User: How does a nanobody grip a helical surface where greasy side chains lie beside acidic ones? The target is RteC protein from Prevotellaceae, possibly a single domain of it.

Target: MTNKRKLKKAINKICNDLFAECIAYSLYNGKHDNENVDTILASIININSDFVKRISHPEPGMKPKSYYKKILNDFDKSIYEVIDNICNLG

Starting nanobody, numbered sequentially: QWQLVESGGGLVQAGGSLRLSCTASGYPLNYADTGWYRQTAGNEREWVAFIHATARIAYADSVKGRFTISRDNAKNTVYLQMNSLKPEDTAVYYCAARGLLQEEPSWGQGTPVTVSS

Predicted structure:
Amino acid sequence: MTNKRKLKKAINKICNDLFAECIAYSLYNGKHDNENVDTILASIININSDFVKRISHPEPGMKPKSYYKKILNDFDKSIYEVIDNICNLG
Amino acid sequence: QWQLVESGGGLVQAGGSLRLSCTASGYPLNYADTGWYRQTAGNEREWVAFIHATARIAYADSVKGRFTISRDNAKNTVYLQMNSLKPEDTAVYYCAARGLLQEEPSWGQGTPVTVSS
């Protein structure tokens, strides 16, 4: 990732794609898991907003390479949990 | 840096079956998008099958109903079960996987499949 705009675009795309996957699950498999679906959708929105903010407002005192490496690692872990939760719907 | 290794290719008569395996090291495939591609000499690689991290699956029209993609998370392996093979399925088959923020996929070495008439 070589600039902030490209990184934000990637994060937005990943979050939007997972949001759509979760919606598709809800439509295809009926409404019995709507509370769980809503919880996952809210978490995606929060993750998307949080990481875009972190990219826009770097933490003072950290080296850029270390800061963005930490953001990317944290983002991956957050998204892994979302993926696990989507897979567990059903 | 992570690596993909394909196996299971070989020679088979038309109508037969093969199961290809793609095993990853260094990244869990259950959080990656994984696909199978195939290539004949002098042609571009052709997409065959895909499994999304959330387990959504898609196939090329030419293989629907004959090929099945699946994933075993414990073995970190994606499979391509190829049934009702035709001579036109003859190709080198490649596994490709792309991690969450990875721009370009990682590719395996390829495993040749020959379907004789």
């Amino acid at each position: 990732m070589t600039n902030k705009r490209k990184l934000k675009k990637a994060i937005n795309k990943i979050c939007n794609d997972l949001f759509a996957e979760c919606i598709a699950y809800s439509l295809y498999n009926g409404k019995h898991d709507n509370e769980n679906v809503d919880t996952i959708l809210a978490s995606i929105i929060n993750i998307n907003s949080d990481f875009v903010k972190r990219i826009s407002h770097p933490e003072p005192g950290m080296k850029p390479k270390s800061y963005y490496k930490k953001i990317l690692n944290d983002f991956d872990k957050s998204i892994y949990e979302v993926i696990d939760n989507i897979c567990n719907l059903g | 840096q992570w690596q993909l290794v394909e196996s299971g290719g070989g020679l088979v008569q038309a109508g037969g079956s093969l199961r290809l395996s793609c095993t990853a090291s260094g990244y869990p495939l259950n959080y990656a998008d994984t696909g199978w591609y195939r290539q004949t000499a002098g042609n571009e690689r052709e997409w065959v099958a895909f499994i999304h991290a959330t387990a959504r699956i898609a196939y090329a029209d030419s293989v629907k109903g004959r090929f099945t993609i699946s994933r075993d998370n414990a073995k970190n392996t994606v499979y391509l079960q190829m049934n009702s093979l035709k001579p036109e399925d003859t190709a080198v088959y490649y596994c490709a996987a792309r991690g969450l923020l990875q721009e370009e996929p990682s590719w395996g070495q390829g495993t040749p499949v020959t379907v004789s008439s």

Model: It must cover nonpolar surface without stranding charges away from water or a partner. Every structure and binding effect here is computed, from a structure prediction model's assessment of the interface, rather than measured. Each candidate is compared with the reference, the best design so far.

User: Binder Leu100 touches target Ile14, Asp76 and Ile79, while binder Leu101 touches target Ile14, Leu72 and Phe75. Does Leu100Asn/Leu101Ile weaken binding?

Model: Yes, predicted binding is far weaker, with no reliable placement of the nanobody. A polar amide among nonpolar neighbours could be responsible, as could the altered branching at 101.

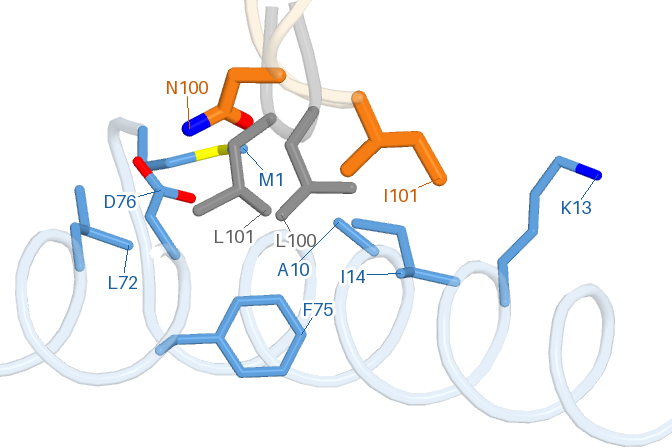
Leu100Asn/Leu101Ile overlaid on the reference near target Ile14 and Phe75, with old side chains gray, new ones orange and target residues blue. Throughout, dashed lines are the polar contacts of just the one model drawn; the discussion ignores those that don't recur across predictions.

User: Would Leu100Ile alone, beside target Ile14, Asp76 and Ile79, mature affinity?

Model: No, predicted affinity erodes sharply, and the docking is uncertain. Isoleucine is just as greasy as leucine, so shape probably matters here.

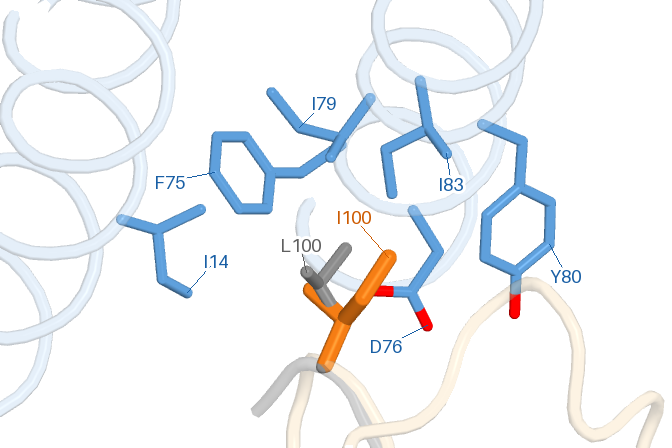
Leu100Ile overlaid near target Ile14 and Ile79.

User: Binder Tyr31 lies against target Tyr80, Ile83 and Asp84, hydrogen bonding to the last, and binder Ala53 also touches that isoleucine. Does Tyr31Arg/Ala53Met make the nanobody stick better?

Model: No, modelled binding is much worse. Without a dependable structure, neither replacement can be singled out.

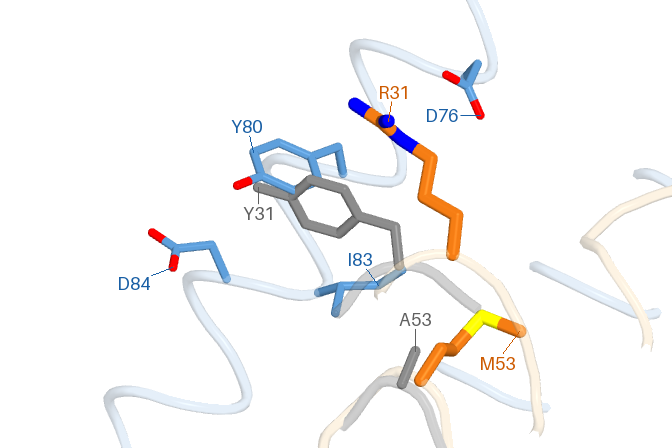
Tyr31Arg/Ala53Met beside target Tyr80, Ile83 and Asp84.

User: Should I expect Tyr31Arg/Leu101Gln, replacing the partners of target Asp84 and Phe75, to leave binding intact?

Model: Expect a large change for the worse. The new contacts are unresolved, though glutamine plausibly suits the nonpolar patch poorly.

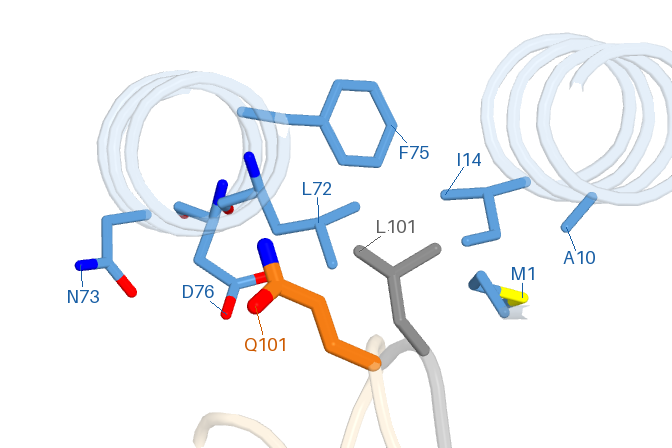
Leu101Gln overlaid near target Ile14, Leu72 and Phe75.

User: What does Tyr31Phe/Leu100Val, at the contacts with target Asp84 and Ile79, do to the strength of the complex?

Model: It is predicted to weaken it greatly, leaving no trustworthy arrangement. Phenylalanine lacks the hydrogen-bonding hydroxyl and valine has less reach, so either could contribute.

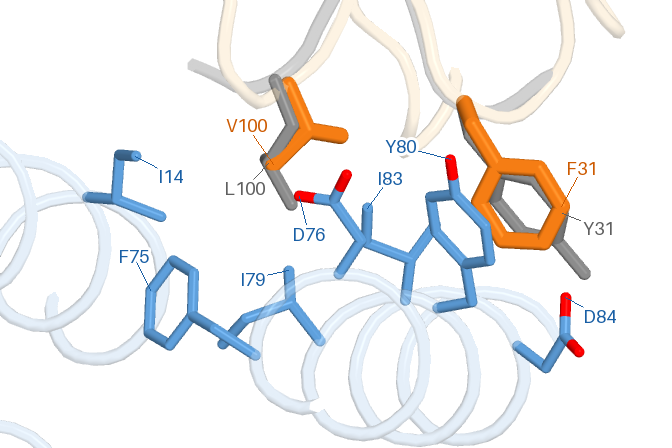
Tyr31Phe/Leu100Val overlaid near target Ile79, Tyr80 and Asp84.

User: Could Ala53Ile/Leu101Asp, where the old residues meet target Ile83 and the patch around Phe75, boost binding?

Model: No, computed binding falls steeply, and the orientation is unclear. Burying a carboxylate near target Asp76 is probably costly, although the isoleucine's effect is not separated.

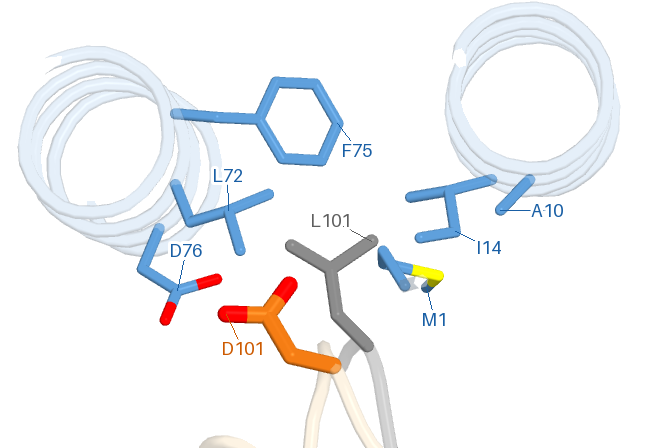
Leu101Asp overlaid near target Phe75 and Asp76.

User: Binder Arg56 rests against target Glu21 and forms a salt bridge with it. Does Arg56Gly make a weaker binder?

Model: Yes, far weaker in the prediction, with no settled binding mode. Glycine gives up both charge and packing, and may also loosen the loop.

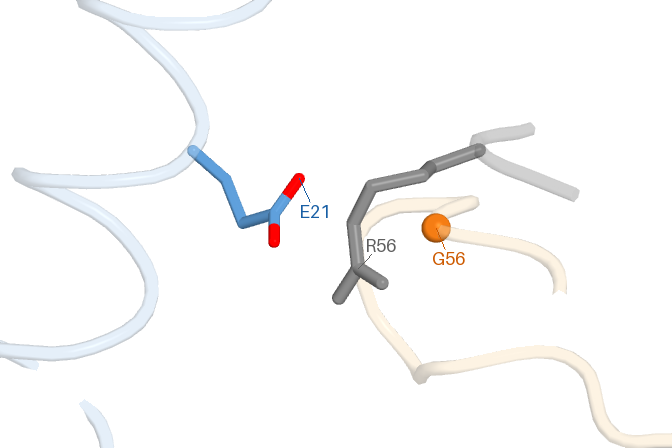
Arg56Gly beside target Glu21.

User: Would Arg56His, at that same salt bridge, count as affinity maturation?

Model: No, modelled affinity drops heavily, and the contacts are uncertain. Histidine is shorter and mostly neutral, so both results suggest that target Glu21 favors a long, positive partner.

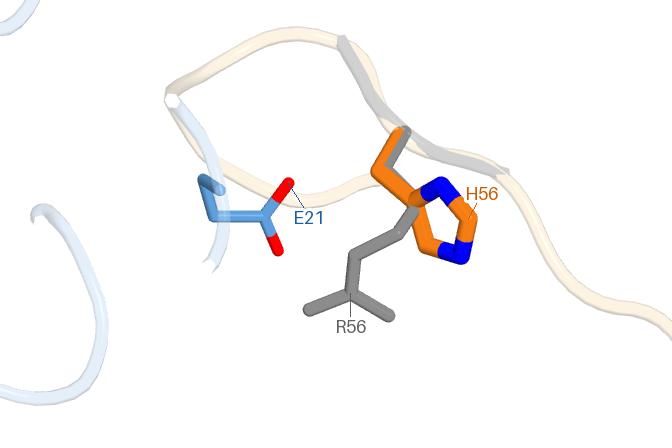
Arg56His overlaid near target Glu21.

User: Binder Tyr27 hydrogen bonds to target Tyr80, and binder Leu101 meets target Ile14, Leu72 and Phe75. Does Tyr27Val/Leu101Tyr improve the grip?

Model: Yes, predicted binding improves, and this candidate becomes the reference. Binder Tyr101 touches target Ile14 and Asp76 and hydrogen bonds to the aspartate, while binder Val27 makes no lasting contact. Binder Leu100 loses touch with target Asp76, and binder Glu103 loses its salt bridge to target Lys6. The new hydrogen bond may outweigh those losses, but the two replacements are not separated.

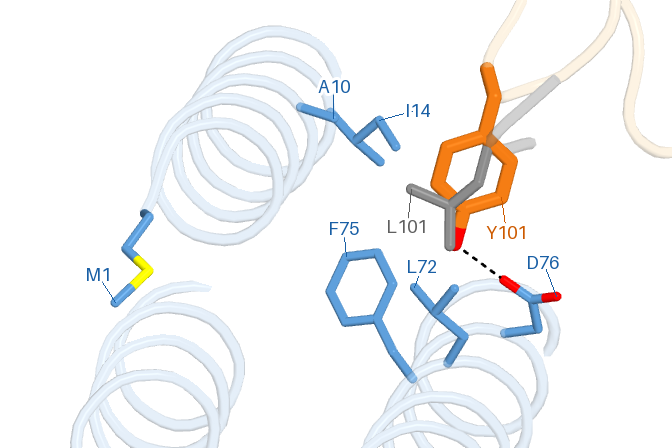
Leu101Tyr beside target Ile14 and Asp76.

User: Should Tyr101Phe, at that contact with target Ile14 and Asp76, preserve binding or change it?

Model: Predicted binding becomes far worse, with no convincing fit. Only the hydroxyl is removed, which suggests that the ring relies on its hydrogen bond to target Asp76.

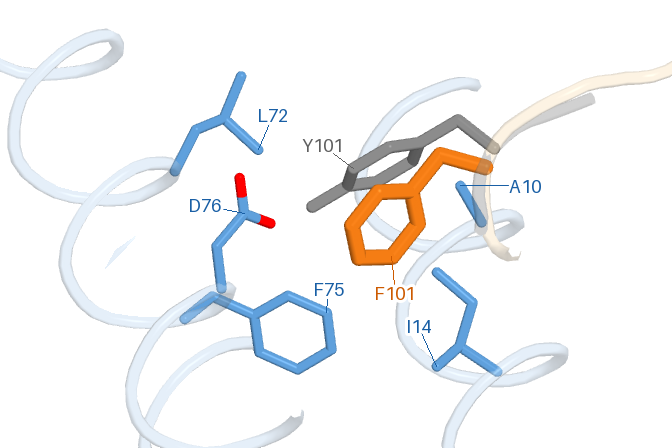
Tyr101Phe overlaid near target Ile14 and Asp76.

User: Binder Arg98 sits near the like charge of target Lys13, and binder Leu100 now touches target Ile14 and Ile79. How does Arg98Lys/Leu100Thr affect the complex?

Model: The modelled complex is much weaker and poorly defined. Lysine keeps the possible repulsion, while threonine brings polarity and branches next to the backbone, as isoleucine and valine do.

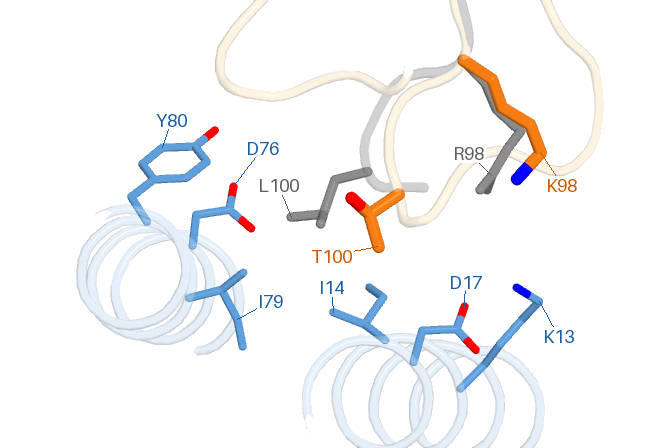
Arg98Lys/Leu100Thr overlaid near target Lys13, Ile14 and Ile79.

User: Binder His52 touches and hydrogen bonds to target Glu21, and binder Tyr31 still engages target Tyr80, Ile83 and Asp84. Could Tyr31Ser/His52Tyr boost binding?

Model: No, a large loss is predicted, without a reliable geometry. Serine may be too short, or tyrosine too bulky.

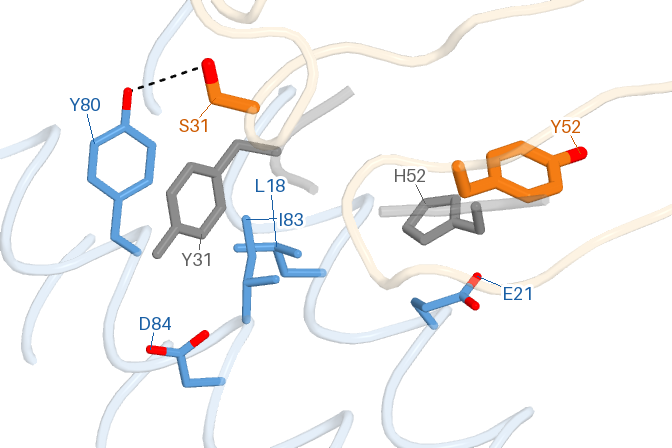
Tyr31Ser/His52Tyr beside target Glu21, Tyr80 and Asp84.

User: On this reference, does Tyr31Arg/Ala53Met, again facing target Tyr80, Ile83 and Asp84, weaken binding?

Model: No, predicted binding is about the same, so the reference stays. Binder Arg31 lies against target Tyr80 and forms a salt bridge with Asp84. Binder Met53 and now Thr54 touch target Ile83, and binder Leu100 gains target Tyr80. This pair fares badly in the starting design, so Tyr27Val/Leu101Tyr may make the interface more tolerant.

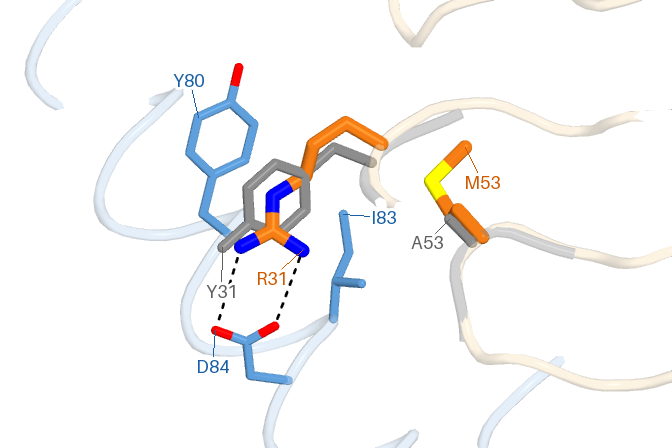
Tyr31Arg/Ala53Met with target Tyr80, Ile83 and Asp84.

User: Binder Ala53 touches target Ile83, and binder Tyr101 meets target Ile14 and Asp76. Would Ala53Met/Tyr101Trp mature affinity?

Model: Yes, computed affinity rises, and both replacements enter the reference. Binder Trp101 keeps a hydrogen bond to target Asp76 while nestling against Leu7, Ala10, Ile11, Ile14, Leu72 and Phe75. Binder Met53 touches target Ile83, as alanine does. The indole plausibly helps by pairing a broad nonpolar face with an NH donor, though methionine may contribute too.

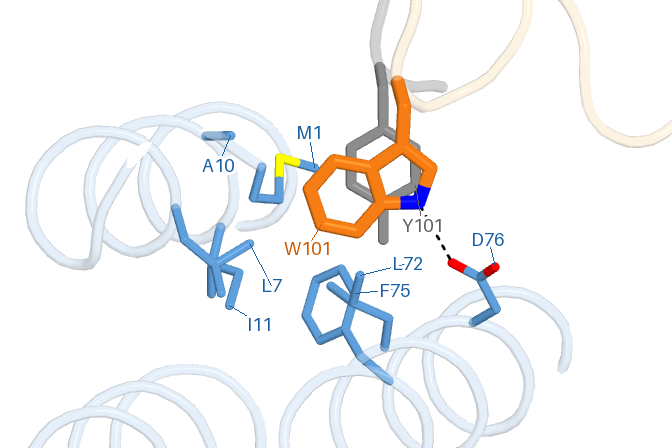
Tyr101Trp among target Leu7, Ile11, Phe75 and Asp76.

User: Binder Leu100 still rests on target Ile14 and Ile79. Does Leu100Phe make the nanobody stick better?

Model: Yes, modelled binding improves, making this the reference. Phenylalanine keeps both contacts and adds target Asp76, Tyr80 and Ile83, probably filling the space between the helices more completely. Binder Thr54 also gains packing and a hydrogen bond with target Glu21.

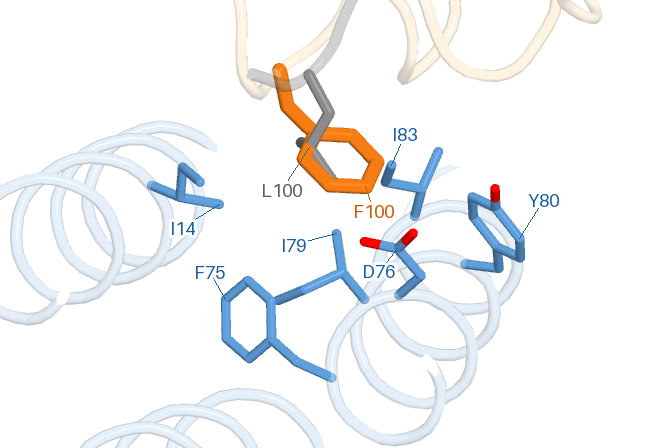
Leu100Phe among target Ile14, Ile79, Tyr80 and Ile83.

User: Binder Ala55 only grazes target Cys87, while binder Tyr31 holds target Tyr80, Ile83 and Asp84. Should I expect Tyr31Asn/Ala55Val to change binding?

Model: Yes, the prediction is far worse, and the placement doubtful. Losing the ring's reach may be the cause, but crowding by valine is also possible.

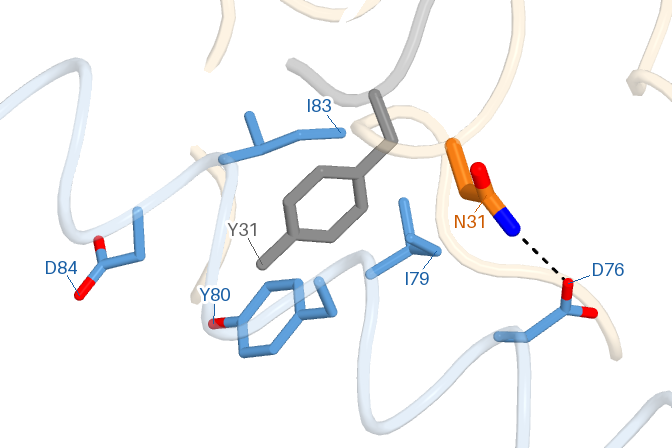
Tyr31Asn beside target Tyr80, Ile83 and Asp84.

User: Binder Thr54 contacts target Glu21 and Ile86, and binder Phe100 sits among target Ile14, Ile79 and their neighbours. What does Thr54Asp/Phe100His do to the complex?

Model: It greatly weakens the predicted complex and leaves the contacts undetermined. Aspartate could repel target Glu21, and histidine may be too polar for its surroundings.

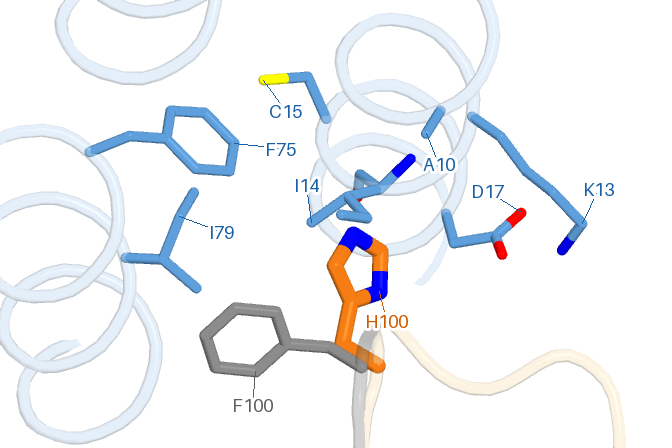
Phe100His overlaid near target Ile14, Phe75 and Ile79.

User: Which candidate is best overall?

Model: The one carrying Tyr27Val/Ala53Met/Leu100Phe/Leu101Trp. It is predicted to bind far better than the start, with a confidently modelled interface.

Its sequence: QWQLVESGGGLVQAGGSLRLSCTASGVPLNYADTGWYRQTAGNEREWVAFIHMTARIAYADSVKGRFTISRDNAKNTVYLQMNSLKPEDTAVYYCAARGFWQEEPSWGQGTPVTVSS

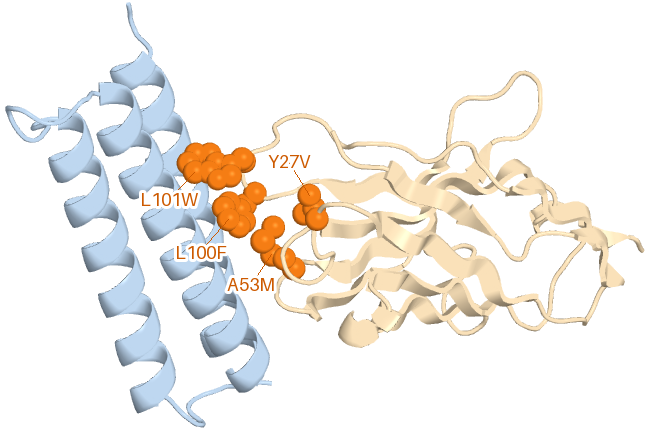
The whole final complex, with the target pale blue, the binder pale orange and side chains that differ from the start as orange spheres.

User: What does this target want from a binder?

Model: The predictions favor large aromatics in CDR3, the third binding loop, against the nonpolar faces of the helices. That means phenylalanine at 100 and, at 101, a ring that can donate a hydrogen bond to target Asp76, with tryptophan in the best candidate.

Around that core, they favor a residue at binder position 31 that reaches target Tyr80 and Asp84: tyrosine, or arginine in one background. Target Glu21 is met by the long, positive Arg56 of the binder, supported by its His52 and Thr54. Binder Val27 and Met53 are accommodated, but their individual value is unknown.

The predictions argue against polar side chains or branching next to the backbone at 100, a ring without a donor at 101, and giving up arginine at 56. Short polar residues at 31, aspartate at 54 or 101, and glutamine at 101 also look unfavorable, though that evidence comes only from paired replacements.